# Designing a nanobody against Brucella lumazine synthase 2

The target is 6,7-dimethyl-8-ribityllumazine synthase 2 from Brucella abortus.

Target sequence: MNQSCPNKTSFKIAFIQARWHADIVDEARKSFVAELAAKTGGSVEVEIFDVPGAYEIPLHAKTLARTGRYAAIVGAAFVIDGGIYRHDFVATAVINGMMQVQLETEVPVLSVVLTPHHFHESKEHHDFFHAHFKVKGVEAAHAALQIVSERSRIAALV

Starting nanobody, numbered sequentially rather than by an antibody scheme: QVQLVESGGGVVQPGRSLRLSCAASGFTLSGSLMGWYRQAPGKQRELVASIYDDGRFINYADSVKGRFTISRDNSKNTMYLQMNSLKPEDTAVYYCAKLSQVFPILDLYWGQGTQVTVSS

Predicted starting complex, target first:
């Protein structure tokens, strides 16, 4: 029995990425994938799913969770302008939906859904948000590995 | 009552060095992305360098890579920008910036700016 290896058998993670502000959001996906490859030697497969915007993430996550194919799901978006809705309200609704999905399906749903405090700041400070999403991608990779490992450990308790 | 206070700007000749400091108060720097922006006359504000928390995720604008070094000392709640081999095009007001996150909201804080002038 191989009990000391931090990366177990291969498993899959779904990464759902919004296409609004894709240049920023893509940095989270890129750093997530790179960090997982570095930490697991490629034993963890990441499957990428595109959605138009943040609002589509919760239903997509629920559908993917219900397949039983993924050990964890990540949803990433940068919410700046919700059209007729405030961006902070949209971000909050999406995150609440993602929480509900993971509680209903018992599949971890990790959030990289972020929104700036003020709308105008995002336009002036693109590169700072771009750099921030790189950080969040790495943090999400670490969290995904940790929660999948912890859930395996809990399952072994009966 | 978050405050960011820059220091170390001045007038220098091309080829010389300056070290900018950003002292933070009202919060710790731990768990945050910090950076230096600059705004040259007639230009948009641009990110020069950024650094996360423990010194990971260091990024530089191409125009300063190899010449500028960003660092931070979390025990002193201070971030630094070492600017070597300064050029006239580095002339700008330099701003310290901090990106705070109260999930899921990103708040951006600014210092008042410090002038750097590179002229012969």
């Amino acid at each position: 029995m191989n009990q000391s290896c931090p990366n177990k058998t291969s498993f899959k993670i779904a990464f759902i990425q919004a296409r609004w502000h894709a240049d920023i959001v893509d940095e989270a996906r890129k750093s997530f994938v790179a960090e997982l490859a570095a930490k697991t030697g490629g034993s963890v497969e990441v499957e990428i799913f595109d959605v138009p915007g943040a609002y589509e993430i919760p239903l997509h996550a629920k559908t993917l969770a219900r397949t039983g194919r993924y050990a964890a799901i990540v949803g990433a978006a940068f919410v700046i302008d919700g059209g007729i809705y405030r961006h902070d309200f949209v971000a909050t609704a999406v995150i609440n939906g993602m929480m509900q999905v993971q509680l209903e399906t018992e599949v971890p749903v990790l959030s990289v859904v972020l929104t700036p405090h003020h709308f105008h700041e995002s336009k002036e400070h693109h590169d700072f948000f771009h750099a921030h999403f790189k950080v969040k991608g790495v943090e999400a990779a670490h969290a995904a590995l940790q929660i999948v490992s912890e859930r395996s450990r809990i399952a072994a308790l009966v | 009552q978050v405050q960011l206070v820059e220091s170390g700007g001045g007038v220098v000749q091309p080829g010389r060095s300056l070290r900018l400091s950003c002292a933070a108060s009202g919060f710790t720097l731990s768990g945050s992305l910090m950076g230096w922006y600059r705004q040259a006359p007639g230009k948009q504000r641009e990110l020069v360098a950024s650094i996360y928390d423990d010194g990971r995720f260091i990024n530089y604008a191409d125009s300063v890579k190899g010449r500028f070094t960003i660092s931070r000392d979390n025990s002193k709640n201070t971030m630094y920008l070492q600017m070597n081999s300064l050029k006239p095009e580095d002339t700008a007001v330099y701003y310290c910036a901090k990106l705070s996150q109260v999930f899921p909201i990103l708040d951006l804080y600014w210092g008042q700016g410090t002038q750097v002038t590179v002229s012969s």

All structures and binding changes here are computed predictions, not measurements.

## 1. L to F at position 33 and D to T at position 107

In the binder's CDR1, L33 rests against the target's helical residues F128, A131 and H132, while D107 in CDR3 hydrogen-bonds to target H117. Relative to the starting design, our first reference, these swaps do essentially nothing to predicted binding, and neither is kept. F33 additionally reaches target V135, and T107 only grazes H117. The two changes could be individually neutral or could offset each other.

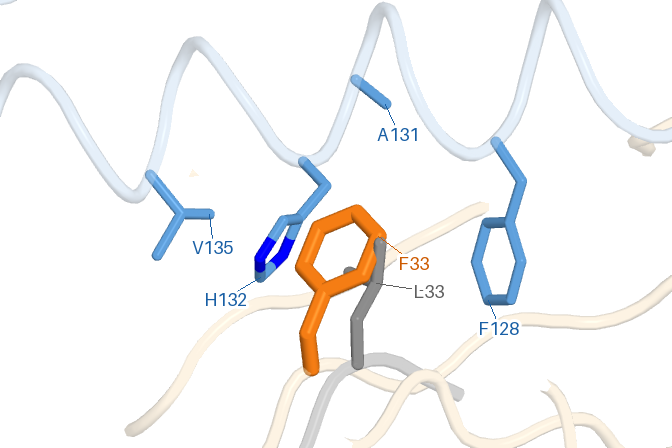
L to F at position 33, with the old side chain gray, the new one orange, and target F128, A131, H132 and V135 blue. Dashes in these pictures mark polar contacts in a single prediction; the discussion ignores those that don't recur across predictions.

## 2. L to Q at position 33

This swap puts a polar amide where leucine meets target F128, A131 and H132. Predicted recognition of the target is far poorer than in the reference. The variant has no reliable placement from which to read contacts. Plausibly, the interface as it stands depends on nonpolar contact here.

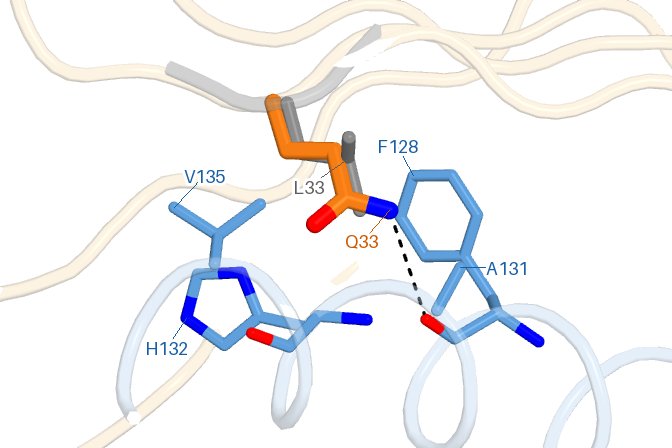
L to Q at position 33, beside target F128, A131, H132 and V135.

## 3. M to Y at position 34

The next CDR1 residue, M34, only brushes target F128. With tyrosine, the binder is predicted to hold the target far less firmly, and no trustworthy pose emerges. So slight a contact cannot explain the loss. This position usually points into a nanobody's core, so a bulky ring may disturb the fold that supports the binding face.

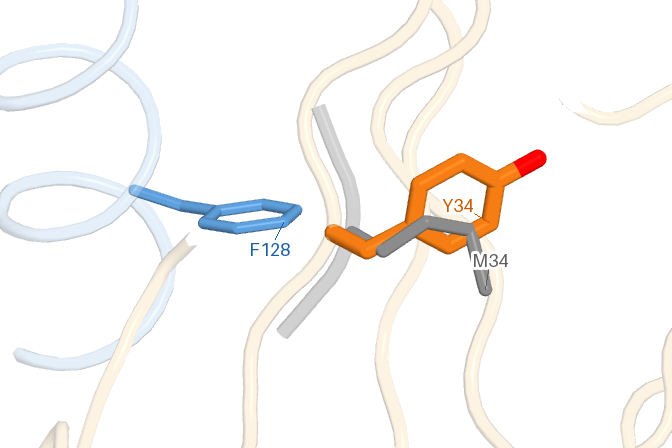
M to Y at position 34, with target F128.

## 4. L to F at position 33

Phenylalanine now comes alone, replacing the leucine that touches target F128, A131 and H132. The effect on modelled binding is negligible, and leucine stays. The ring keeps all three partners and adds target V135, but binder S50 loses its contact with F128. There seems to be room for a larger hydrophobe, without any reward for it.

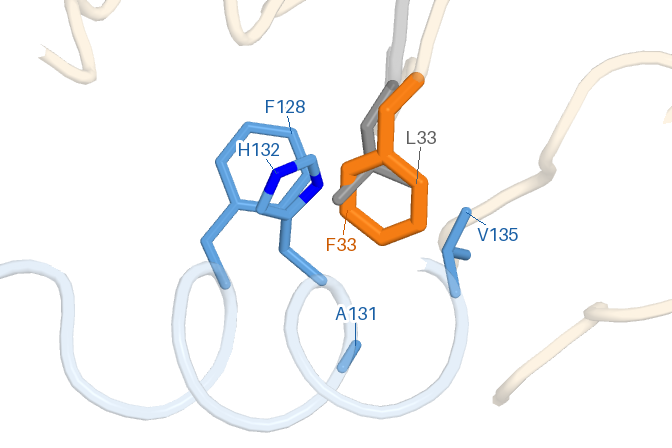
L to F at position 33, among target F128, A131, H132 and V135.

## 5. L to N at position 108

Near the end of CDR3, L108 lies against target H125 and F128, about a helical turn apart. In the asparagine variant, computed recognition is far poorer than in the reference, and the binder cannot be placed with confidence. Asparagine is close to leucine in size, so its polarity is the likelier problem against these rings.

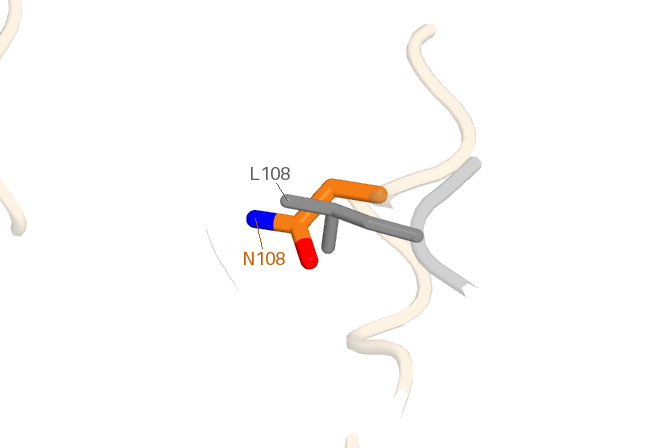
L to N at position 108, with the old binder laid onto the new pose and no target residue near enough to draw.

## 6. L to T at position 108

The same leucine, against target H125 and F128, becomes a shorter, branched threonine. The binder is predicted to hold the target less firmly. T108 still touches both residues and adds a hydrogen bond to H125, while binder D107 loses its bond to target H117. The new bond apparently does not make up for the smaller nonpolar surface.

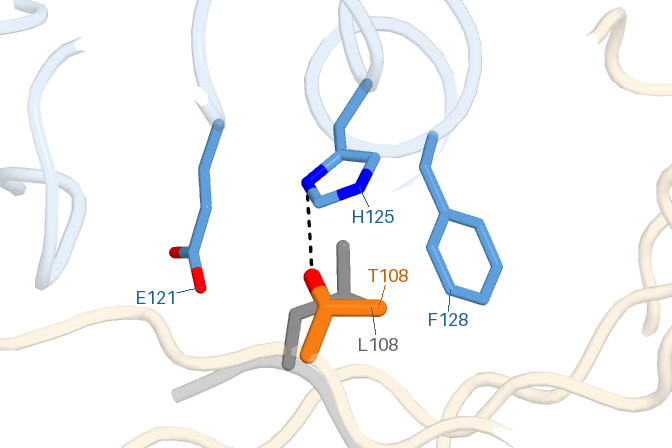
L to T at position 108, with target E121, H125 and F128.

## 7. Q to F at position 101

In CDR3, Q101 hydrogen-bonds to target H132 and K136. Swapping it for phenylalanine sharply reduces predicted binding and leaves the pose uncertain. A phenyl ring can make neither bond, which suggests that this part of the target needs a polar partner. The starting design remains the reference.

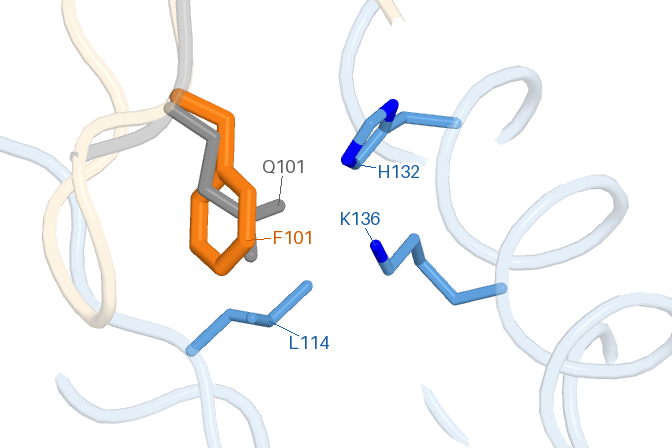
Q to F at position 101, near target L114, H132 and K136.

## 8. Q to E at position 101 and D to T at position 107

This variant changes both the glutamine bonded to target H132 and K136 and the aspartate bonded to target H117. Predicted recognition improves, and the variant becomes the reference, carrying both swaps forward.

E101 keeps the hydrogen bond to H132, forms a salt bridge with K136 and leans on target L114. T107 touches H117 without bonding to it. The new charge pair is an attractive explanation, especially as T107 brings no evident gain in variant 1, but E101 is not tested alone, so the credit belongs to the two together.

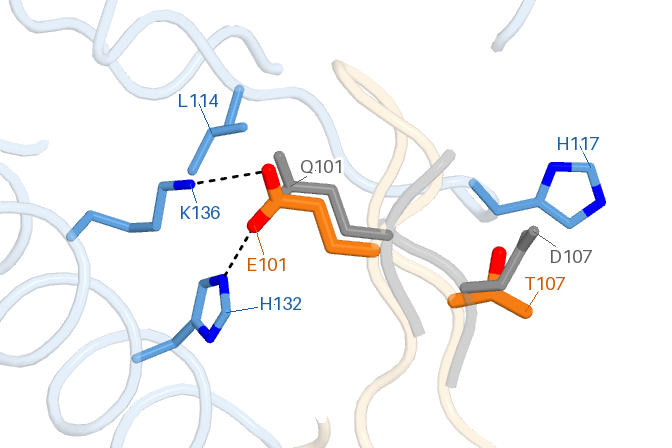
Q to E at position 101 and D to T at position 107, with target L114, H117, H132 and K136.

## 9. S to E at position 32

S32 in CDR1 has no consistent contact with the target. With glutamate there, the binder is expected to hold the target less firmly than the reference does. E32 finds no steady partner either, so direct contacts do not explain the result. Among several shifts elsewhere, binder Y52 loses its hydrogen bond to target E139, hinting at an indirect effect.

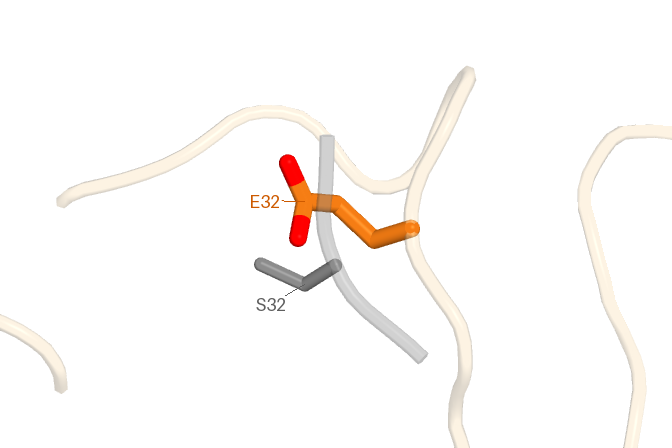
S to E at position 32, with no target residue close enough to draw.

## 10. P to A at position 104

P104 in CDR3 touches target I95 and makes a backbone hydrogen bond with T115, on a target strand. The alanine swap improves predicted binding and joins the reference.

A104 retains the backbone bond and now rests on target L114. Binder L106 regains contact with T115, while binder F103 leaves I95. Proline restricts the backbone, and removing it may let the loop settle more comfortably along the strand.

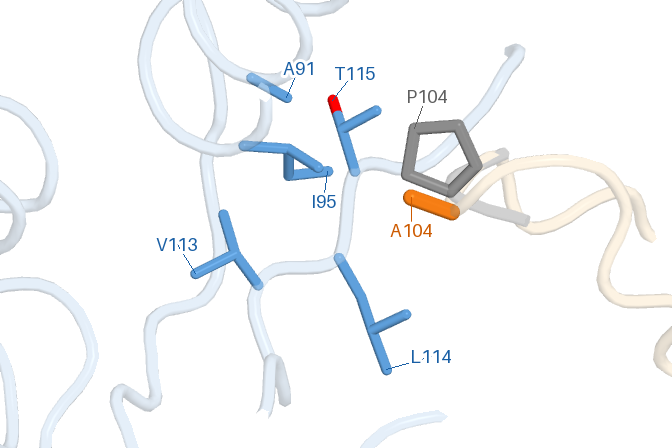
P to A at position 104, with target A91, I95, V113, L114 and T115.

## 11. L to H at position 99 and L to Q at position 106

These two CDR3 leucines share target F129 and H132. L99 also touches target F128, while L106 lies on target L114 and T115 and bonds through its backbone to T115 and H117. In this variant, modelled recognition is far poorer than in the reference, with no dependable pose. Polar groups probably disrupt a shared hydrophobic cluster, though the damage cannot be assigned to either swap.

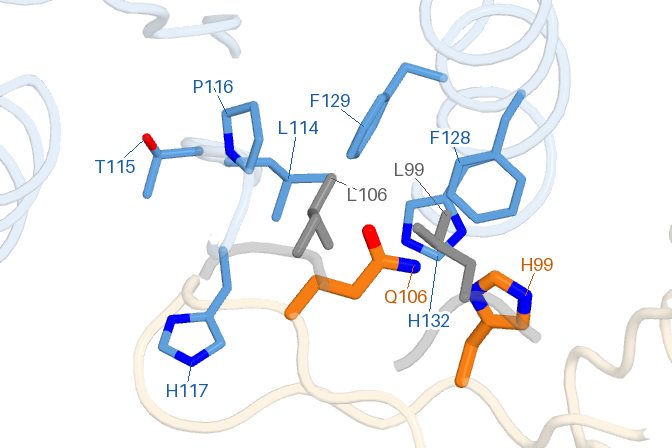
L to H at position 99 and L to Q at position 106, with target residues including L114, F128, F129 and H132.

## 12. A to G at position 104

Glycine removes the methyl group with which binder A104 touches target L114. The binder is predicted to hold the target just as firmly, and the reference keeps alanine. The L114 contact disappears, but the backbone bond to target T115 survives. The gain in variant 10 therefore seems to owe more to losing proline than to alanine's packing.

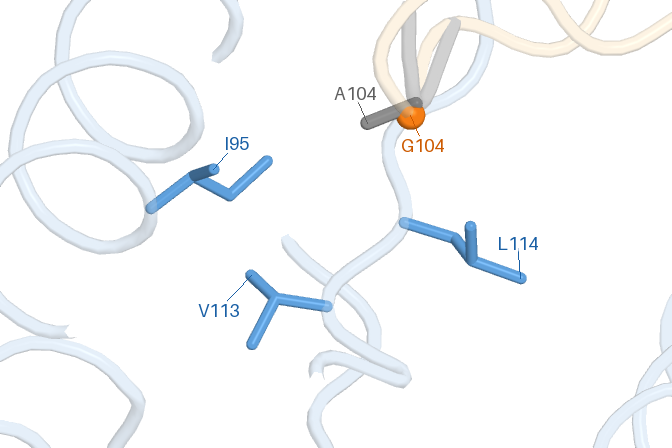
A to G at position 104, near target I95, V113 and L114.

## 13. L to I at position 108

The leucine against target H125 and F128 becomes its isomer, which branches closer to the backbone. This improves computed binding, and I108 is carried into the new reference.

Isoleucine keeps both partners and also reaches target F129. Threonine branches at the same point yet does worse than leucine, so the site appears to reward this shape when the side chain is also large enough and fully nonpolar.

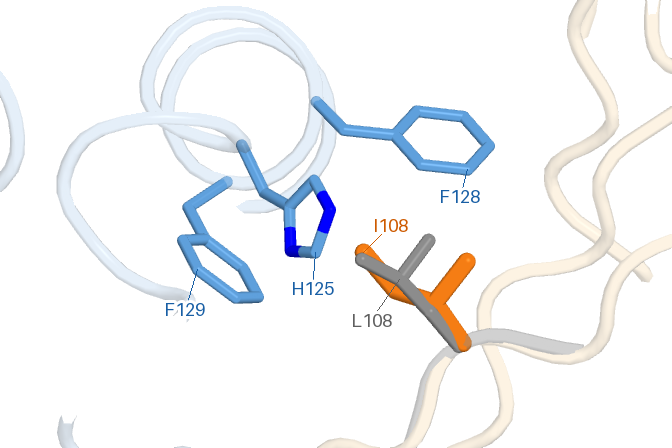
L to I at position 108, against target H125, F128 and F129.

## 14. Y to I at position 52

In CDR2, Y52 lies on target V135 and hydrogen-bonds to target E139. In the isoleucine variant, predicted recognition is poorer than in the reference. I52 preserves the V135 contact but cannot bond to E139, and binder I108 loses touch with target F129. Tyrosine likely suits this spot because it serves both a nonpolar and an acidic neighbor.

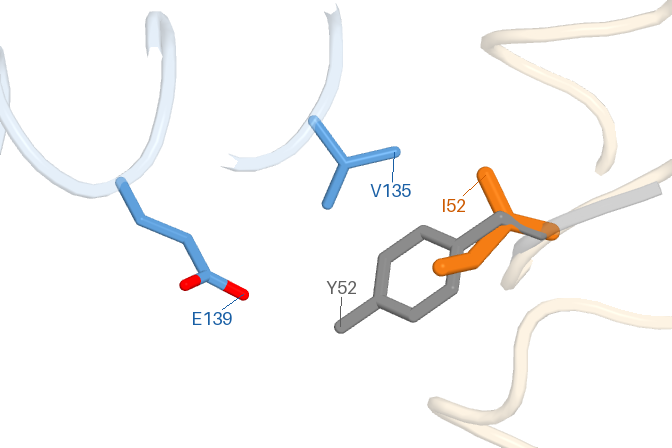
Y to I at position 52, with target V135 and E139.

## 15. L to D at position 106 and I to W at position 108

Binder L106 sits among target L114, T115, F129 and H132, and binder I108 meets target H125, F128 and F129. With both swapped, the binder's predicted hold is far weaker, and its position is too uncertain to interpret. Burying a carboxylate at 106 would be costly, and tryptophan may be too large at 108. Either could be enough.

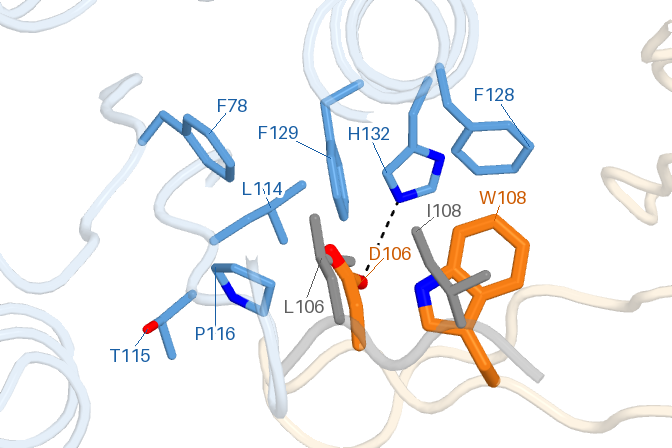
L to D at position 106 and I to W at position 108, with target residues including F78, L114, F128, F129 and H132.

## 16. N to D at position 59 and A to Y at position 104

N59 in CDR2 hydrogen-bonds to target K134, while A104 in CDR3 touches target L114. Together these swaps do essentially nothing to predicted binding, and neither is retained.

D59 makes a salt bridge with K134. Y104 keeps its backbone bond, spreads over target A91, I95, L114 and T115, and hydrogen-bonds to target T92. Meanwhile, binder S50 and L106 lose contact with target F128 and T115, respectively, which may offset the additions.

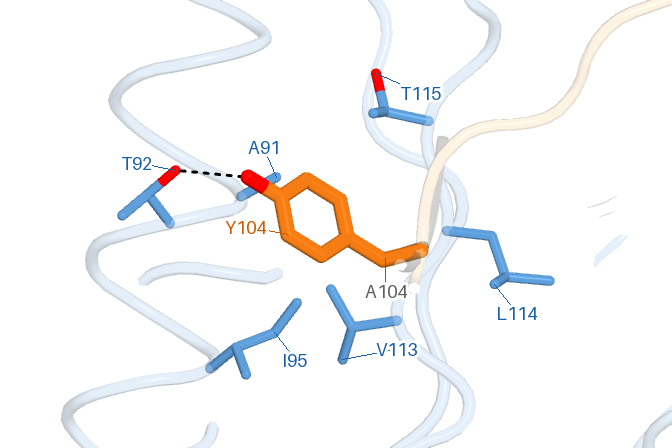
A to Y at position 104, with target A91, T92, I95, V113, L114 and T115.

## 17. L to W at position 99 and E to Y at position 101

Binder L99 nestles against target F128, F129 and H132, and binder E101 pairs with target H132 and K136. With large aromatics at both positions, computed recognition is far poorer than in the reference.

The pose shifts. W99 touches F128 and bonds to the backbone of target E124. Y101 takes up the old leucine's partners along with target P116, and the K136 salt bridge is gone. Framework residues Y37 and L47 also come off F128. The added bulk probably pushes the binder out of register, though the swaps' effects cannot be separated.

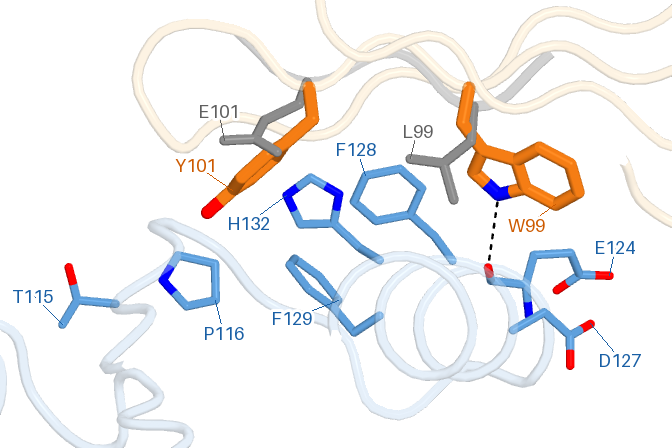
L to W at position 99 and E to Y at position 101, with the old binder laid onto the new pose, near target P116, E124, F128, F129 and H132.

## 18. L to Q at position 33 and F to D at position 57

Binder L33 contacts target F128, A131 and H132, while F57 in CDR2 covers target K134, V135 and V138. With these swaps, the binder is predicted to hold the target about as firmly, and the reference stands.

Q33 retains only F128, and D57 trades the valines for a salt bridge with K134. The same glutamine is very damaging in variant 2, so its cost depends on context. The revised CDR3 or the new salt bridge may compensate, but this variant cannot tell us which.

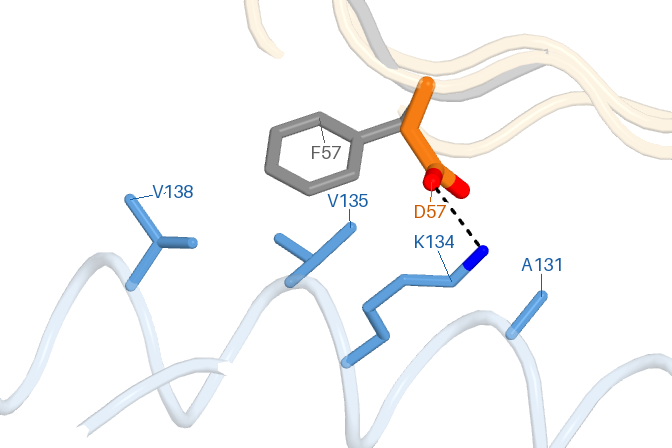
F to D at position 57, with target A131, K134, V135 and V138.

## 19. L to I at position 106

Binder L106 spans target L114 and T115 on the strand and F129 and H132 on the helix. Isoleucine leaves modelled binding essentially unchanged, so leucine stays. I106 keeps the backbone bonds to target T115 and H117 and all the packing except that on T115, while binder L99 loses target F129. A similarly sized hydrophobe seems sufficient here.

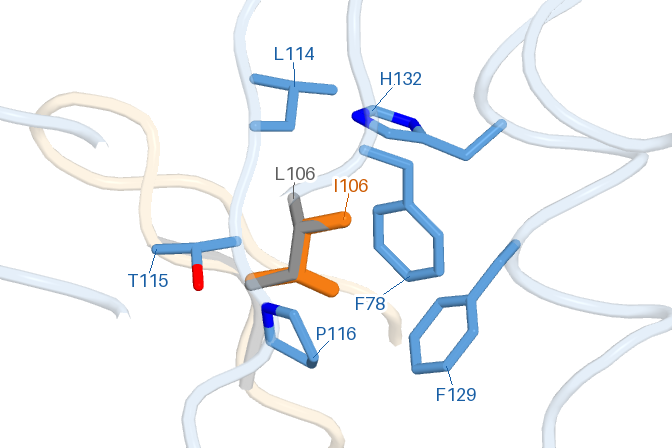
L to I at position 106, among target F78, L114, T115, P116, F129 and H132.

## The final design and what the target wants

The best design is variant 13, which is predicted to bind far better than the start and has a confidently modelled interface. It carries Q to E at position 101, P to A at position 104, D to T at position 107 and L to I at position 108, all in CDR3.

Final sequence: QVQLVESGGGVVQPGRSLRLSCAASGFTLSGSLMGWYRQAPGKQRELVASIYDDGRFINYADSVKGRFTISRDNSKNTMYLQMNSLKPEDTAVYYCAKLSEVFAILTIYWGQGTQVTVSS

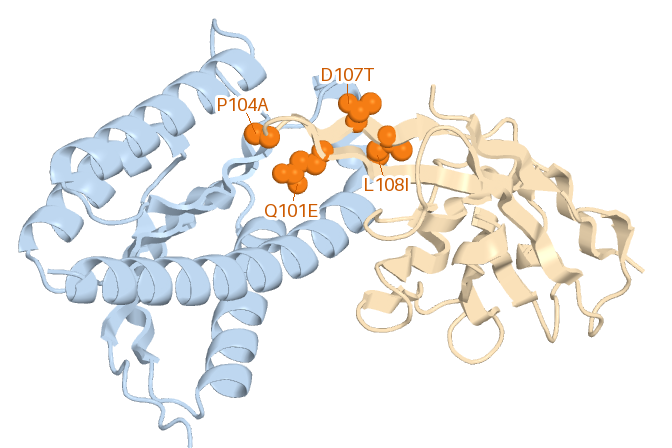
The final complex, with the target pale blue, the binder pale orange and the side chains that differ from the start as orange spheres.

The predictions favor a close, nonpolar fit around target H125, F128, F129 and H132. Binder positions 99, 106 and 108 supply it with medium-sized aliphatic side chains, backed by L33 and the framework's Y37, L47 and W110. Isoleucine is the best residue tried at 108, leucine or isoleucine serves at 106, and leucine or phenylalanine at 33.

They also favor a CDR3 whose backbone pairs with target T115 and H117, with something other than proline at 104, where side-chain size seems to matter little. Around this core, the preferred polar partners are glutamate at 101, gained alongside T107, for target H132 and K136, and tyrosine at 52 for target E139.

The predictions argue against polar or very bulky residues in the 99, 106 and 108 cluster, although the unfavorable swaps at 99 and 106 appear only in pairs. They also disfavor aromatics at 101, tyrosine at 34 and glutamate at 32, and they tolerate glutamine at 33 in only one of two settings. Extra contacts toward the edge of the interface do not by themselves promise better predicted binding.